# A Nanobody Against a Fructose-Like EIIB Domain

A tyrosine on one of the target's β-strands offers a binding partner two things at once: a backbone to hydrogen-bond with and an aromatic ring to lean on. Around it lie aliphatic side chains, further tyrosines and several glutamates. The target is PTS system fructose-like EIIB component 1 from Eubacteriales, and the binder is a nanobody of 125 residues.

Target sequence: MNKNIVAICENEASAKSLQQAALELGFNVKYEVQAKSAIKNELSEKDINEAAIVLFVISYDVEDIEKIERFIDREYYEVEPQYVINDAKAVLKEISSELN

Starting nanobody: DVQLVESGGGLVQPGGSLRLSCAASGFTFSDYDVGWFRQAPGKEREFIGAISGNGSIKYYAISERGRFTISRDNSKNTLYLQMNSLRPEDTAVYYCAAMAVGVSGWDIPEEYEYWGQGTLVTVSS

The predicted pose of the binder on its target:
Amino acid sequence: MNKNIVAICENEASAKSLQQAALELGFNVKYEVQAKSAIKNELSEKDINEAAIVLFVISYDVEDIEKIERFIDREYYEVEPQYVINDAKAVLKEISSELN
Amino acid sequence: DVQLVESGGGLVQPGGSLRLSCAASGFTFSDYDVGWFRQAPGKEREFIGAISGNGSIKYYAISERGRFTISRDNSKNTLYLQMNSLRPEDTAVYYCAAMAVGVSGWDIPEEYEYWGQGTLVTVSS
């Protein structure tokens, strides 16, 4: 089973919460941070292609994501950062139930 | 008695927008994940997207690429679909559907326990 997740996170706090929960649940998360100014830790095309799940951890519109065209043909999940900060494990468990 | 009732369909020109509503009754709305499907004449039913019971997680099918936004208001027992930049190929009957939280397969129609009767959207010049 492919357990690779790529994420675009609005802030470092949600990214760190997501990565910690992924480690505890056995998922491999690679993420970049976009705070509407610059991309930090930009995901590679290989990272995106290898991922089973695309997750946007944002409170703004998906169309406002920088370089959104990298994901033009991908299904995606969207969650607001506060839910990930509060309980990233619950978010990942919900999303991972859809992998089978 | 459980009901899901779609509304907001109608005739709209290409490039226009519509907001569909789905009113739920007869069950605890927040205990259900809810989704939108559509079926064009002569086509298979197509999954549009879904939103979790508490509204925290949304999932969208590839074909929508940000044109459609799903939301819910649990205080009003209502699911919404905002459709923008409409095209003639969006012409279809749009259905809302519900499955209990914890059931997997948001894009699998057979996993949905309750269905609305549908609302017709026609996109034509």

Every structure and outcome described here is a model's prediction, and none comes from experiment. Each step alters the running best, the highest-ranked design up to that point. Residues are numbered sequentially along each chain, without an antibody numbering scheme.

## CDR2 against the target's helices

Step 1 makes the change I57H in CDR2. Binding is predicted to be worse than that of the running best, here the starting design. The binder's Ile57 rests against target Val79, Val91, Glu94 and Ile95, a largely nonpolar group. Histidine gains a hydrogen bond to Glu94 and loses touch with Val91, while a close approach between binder Asp33 and the like-charged Glu94 disappears. These polar gains apparently do not repay the cost of setting an imidazole among aliphatic side chains. Ile57 stays.

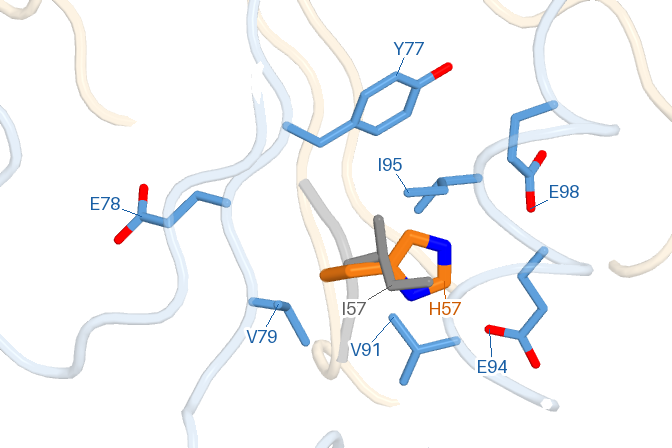
I57H is shown near target Val79, Val91, Glu94 and Ile95, with the old side chain gray, the new one orange and the target's residues blue. Only one of the repeated predictions is pictured each time, with dashes for its possible hydrogen bonds; a bond that most other predictions lack is treated as absent in the text.

Step 2 combines N54I and S56Y, both in CDR2. The variant is modelled as about as good a binder as the running best. The binder's Asn54 only grazes target Tyr83, and isoleucine finds no lasting contact there. At binder position 56, tyrosine lies against Tyr83 as serine does, so the larger side chain recruits no new partner. Neither change is kept.

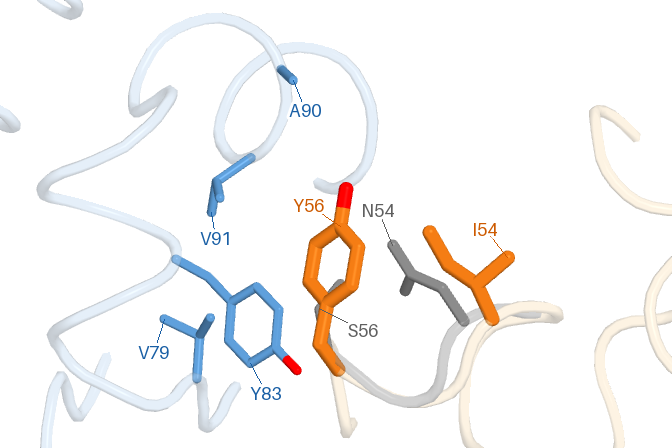
S56Y and N54I are shown with target Val79, Tyr83, Ala90 and Val91.

## CDR3 and the target's C-terminus

Step 3 pairs N54K in CDR2 with S104R in CDR3. We would expect binding on par with the running best's. Lysine, like isoleucine before it, has no stable hold on the target from position 54. The binder's Ser104 skims target Ser97 and Glu98, whereas arginine settles against Ser97 and Asn100. Meanwhile, binder Trp106 loses a backbone hydrogen bond to Glu98. Gain and loss may cancel, and the starting design remains in place.

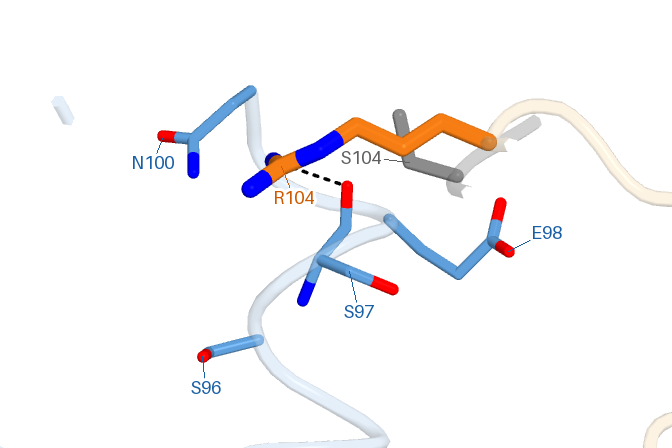
S104R is shown with target Ser96, Ser97, Glu98 and Asn100.

Step 4 introduces S104K and G105Y in CDR3. Predicted binding after these changes is better than that of the running best. The binder's Lys104 lies against target Ser97. Its neighbor Tyr105 retains the backbone hydrogen bond that glycine makes to target Glu98, and adds packing against Glu98 and Asn100 and a hydrogen bond to Asn100. Fuller coverage of the end of this helix is a plausible reason for the gain, although the credit cannot be divided between the changes. Both are carried forward.

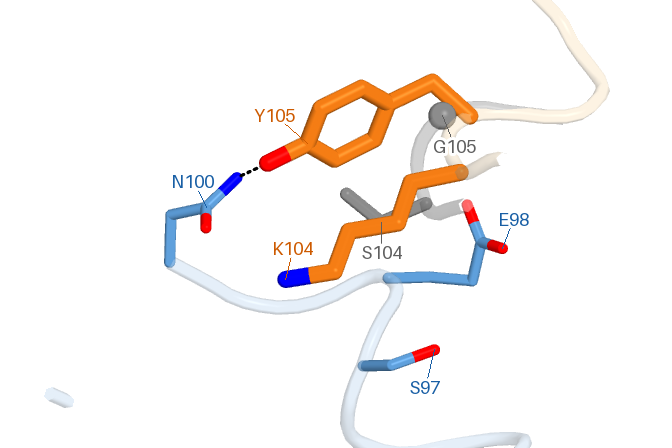
G105Y and S104K are shown with target Ser97, Glu98 and Asn100.

## The target strand and its flanks

Step 5 makes S56G and Y59I in CDR2. The variant is predicted to be a far worse binder than the running best. Before the changes, binder Ser56 touches target Tyr83, and binder Tyr59 stretches along target Glu75, Tyr76 and Tyr77, hydrogen-bonding to Glu75. Afterward the nanobody cannot be placed reliably on the target, so there are no new contacts to interpret. The pair is discarded.

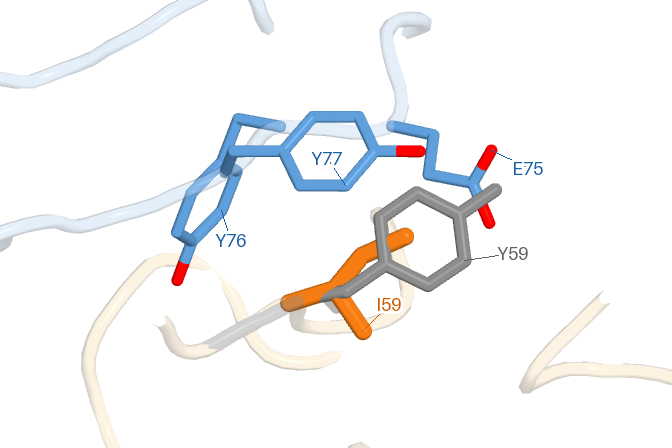
Y59I is shown with target Glu75, Tyr76 and Tyr77.

Step 6 makes the single change Y105R in CDR3. Binding is expected to be about level with the running best's. Arginine preserves the backbone hydrogen bond to target Glu98 and the packing against Asn100. It gives up tyrosine's packing against Glu98 and hydrogen bond to Asn100, while binder Trp106 gains a hydrogen bond to Glu98. An aromatic ring therefore seems dispensable here when another long side chain replaces it. The running best keeps Tyr105.

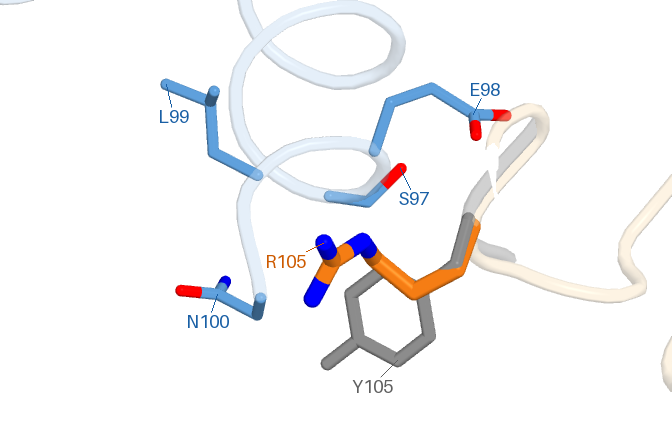
Y105R is shown with target Ser97, Glu98, Leu99 and Asn100.

Step 7 makes Y59I alone. Computed binding is far worse than that of the running best. Isoleucine still touches target Glu75 and Tyr77, but lacks the hydrogen bond to Glu75 and the contact with Tyr76. CDR3 is affected too: binder Asp107 comes close to the like-charged Glu75, and binder Tyr105 loses part of its hold on target Glu98 and Asn100. A short, branched side chain appears unable to supply tyrosine's reach and polar tip. This change could by itself account for the outcome of step 5, and Tyr59 stays.

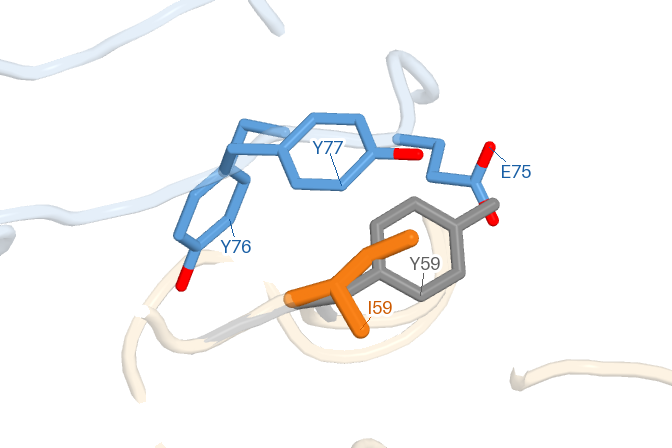
Y59I is shown beside target Glu75, Tyr76 and Tyr77.

Step 8 combines I57L and Y59W. The modelled variant is a far worse binder than the running best. Leucine keeps target Glu94 and Ile95 as neighbors but exchanges Val91 for Tyr77. Tryptophan covers the same three target residues as the binder's Tyr59, without the hydrogen bond to Glu75. Isoleucine at position 59 also lacks that bond, which suggests it matters, although leucine may share the blame here. Neither change is retained.

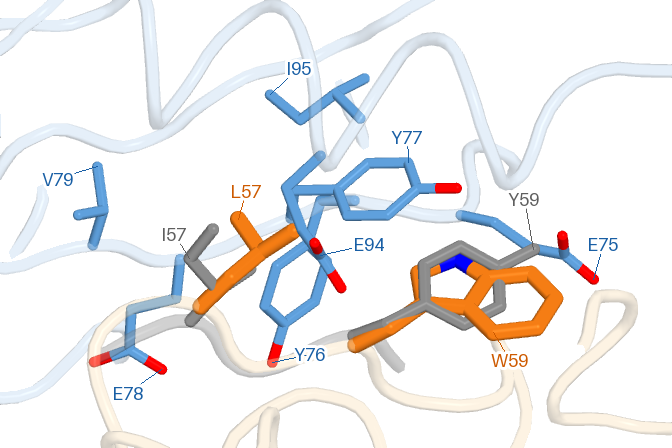
I57L and Y59W are shown with target Glu75 through Val79, Glu94 and Ile95.

Step 9 joins K58Y to Y59I. We would expect far weaker binding than the running best's. The binder's Lys58 normally lies against target Glu78, and their backbones share a hydrogen bond, as do those of binder Tyr60 and target Tyr76. This arrangement resembles the pairing of β-strands. The variant yields no trustworthy bound structure and is set aside. Because Y59I is so costly alone, the step says little about tyrosine at position 58.

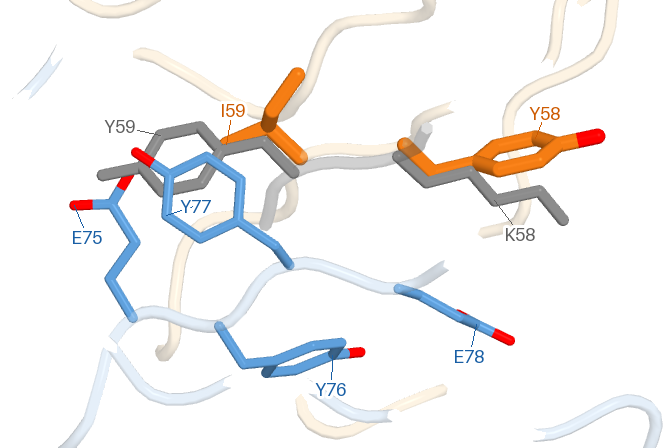
Y59I and K58Y are shown with target Glu75, Tyr76, Tyr77 and Glu78.

## Around target Glu94 and Tyr83

Step 10 makes S52V in CDR2. Binding after the change is predicted to be better than that of the running best. Serine scarcely reaches target Glu94, whereas valine packs against it. Binder Trp106 also gains contact with target Tyr77, although binder Tyr105 loses its packing against Glu98. Glutamate has two methylene groups behind its charge, and a small nonpolar neighbor may profit from covering them. Val52 is carried forward.

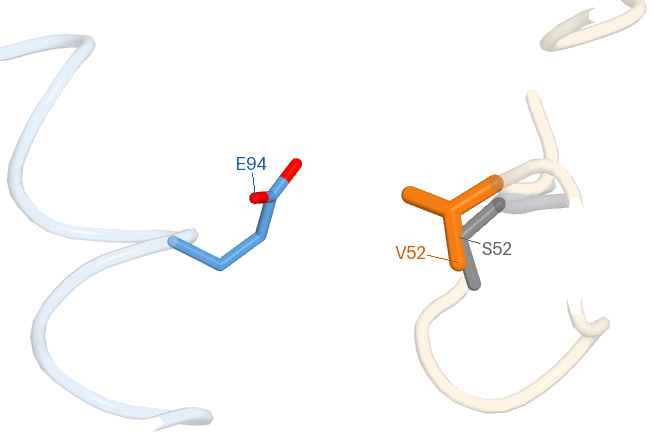
S52V is shown with target Glu94.

Step 11 makes S56G alone. The variant is computed to be a worse binder than the running best. Serine's packing against target Tyr83 gives way to glancing contacts with Glu78, Val79, Glu80 and Tyr83. Glycine removes the side chain and makes the backbone more flexible, and either effect could weaken this part of the interface. The running best is unchanged.

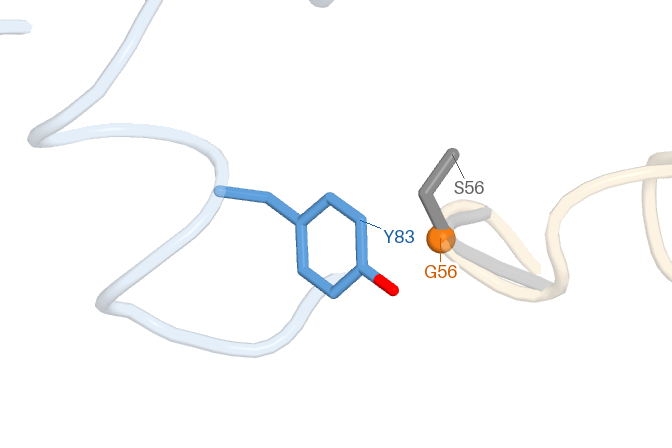
S56G is shown with target Tyr83.

Step 12 introduces V52H and K58H. Expected binding is far weaker than the running best's. The binder's His52 still lies against target Glu94. Its His58 retains the backbone hydrogen bond with target Glu78 but loses lysine's packing there, and binder Asp107 approaches the like-charged target Glu75. Removing a long, positive side chain beside an acidic surface is a plausible cause, but the two changes are not separated. Both are dropped.

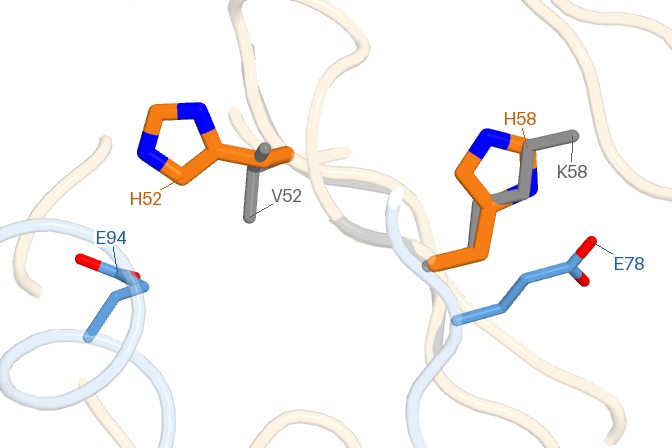
K58H and V52H are shown with target Glu78 and Glu94.

Step 13 combines I57K in CDR2 with K104H in CDR3. Binding is predicted to be far worse than that of the running best. In that design, binder Ile57 occupies its nonpolar patch, while binder Lys104 forms a salt bridge with target Glu94 and a hydrogen bond to Ser97. No dependable complex emerges for the variant. Placing a charge among aliphatic residues and losing a salt bridge could each contribute, and neither change is kept.

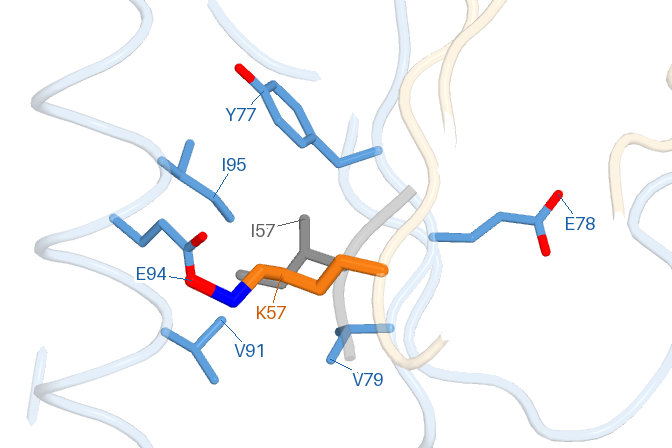
I57K is shown near target Val79, Val91, Glu94 and Ile95.

Step 14 makes S56L and I57L. The variant is modelled as a worse binder than the running best. The binder's Leu56 maintains contact with target Tyr83. Its Leu57 keeps target Val79, Glu94 and Ile95 but again trades Val91 for Tyr77. Leucine and isoleucine differ only in where they branch, so this repeated shift suggests that the patch is sensitive to shape, although I57L is never tested alone. The pair is not adopted.

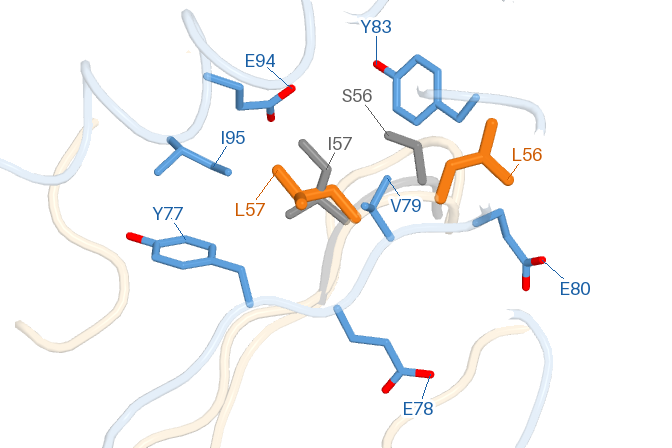
I57L and S56L are shown near target Tyr77, Val79, Tyr83, Glu94 and Ile95.

Step 15 pairs V52H with I57V. We would expect binding on par with the running best's. The binder's His52 stays against target Glu94, and its Val57 touches only Glu94, losing Val79, Val91 and Ile95. Binder Tyr105 regains packing against target Glu98, but the contacts do not explain why so much loss is tolerated. Valine does share isoleucine's nonpolar, β-branched character, which may matter more than any one contact. The tolerance of His52 here also points toward K58H as the likelier problem in step 12. The running best stands.

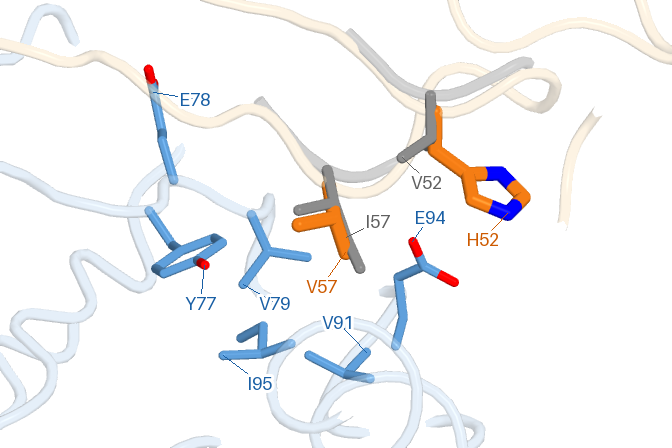
I57V and V52H are shown near target Val79, Val91, Glu94 and Ile95.

Step 16 makes V52S and S56V. Predicted binding is better than that of the running best, and both changes are kept. The restored binder Ser52 only brushes target Glu94, while binder Val56 rests against target Tyr83. In CDR3, Tyr105 regains its packing against target Glu98, and Trp106 leaves target Tyr77. This variant differs from the step 4 design only by S56V, yet outranks that design's successor, so the credit falls to Val56. Its methyl groups probably suit the Tyr83 ring better than serine's hydroxyl does.

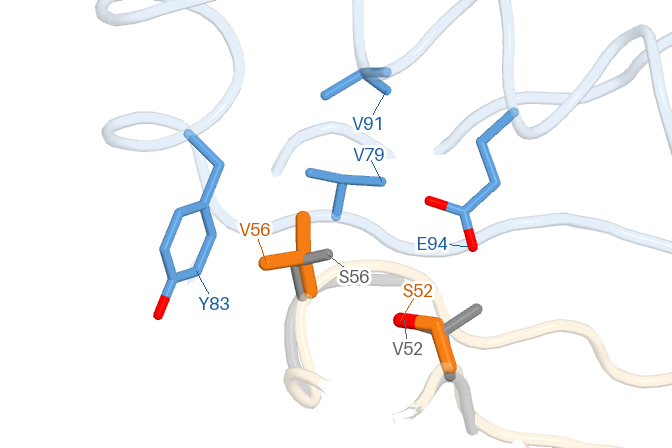
S56V and V52S are shown with target Val79, Tyr83, Val91 and Glu94.

## The interface as a whole

The step 16 variant is the overall best, differing from the start by S56V, S104K and G105Y. It is predicted to bind far better than the starting design, and its interface is modelled with confidence.

Final nanobody: DVQLVESGGGLVQPGGSLRLSCAASGFTFSDYDVGWFRQAPGKEREFIGAISGNGVIKYYAISERGRFTISRDNSKNTLYLQMNSLRPEDTAVYYCAAMAVGVKYWDIPEEYEYWGQGTLVTVSS

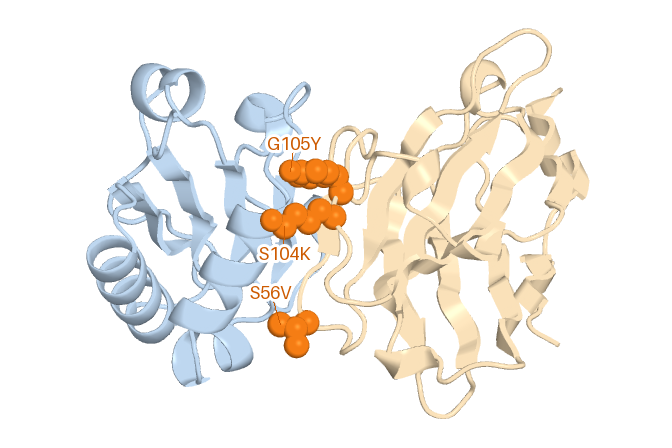
The whole final complex is shown with the target pale blue, the binder pale orange and the side chains that differ from the start as orange spheres.

The predictions favor a binder that pairs its backbone, at positions 58 and 60, with target Glu78 and Tyr76. Between these positions they favor Tyr59, which spans target Glu75 to Tyr77 and hydrogen-bonds to Glu75. Every variant that replaces it fares far worse. Lysine is the safest choice at binder position 58, though the evidence comes only from paired changes.

Next to this strand, the predictions favor compact, β-branched, nonpolar side chains on the binder: isoleucine at 57 against target Val79, Val91 and Ile95, and valine at 56 against Tyr83. Valine at 52 helps alongside Ser56 but is untested with Val56, and position 54 appears to contribute little. In CDR3, Lys104 with tyrosine or arginine at 105 suits the target's C-terminal end, where binder Trp106 holds Glu98.

The predictions weigh against glycine at binder position 56, polar or charged residues at 57, and the loss of Tyr59. Leucine at 57 is also suspect, since both variants that carry it rank lower despite its close resemblance to isoleucine.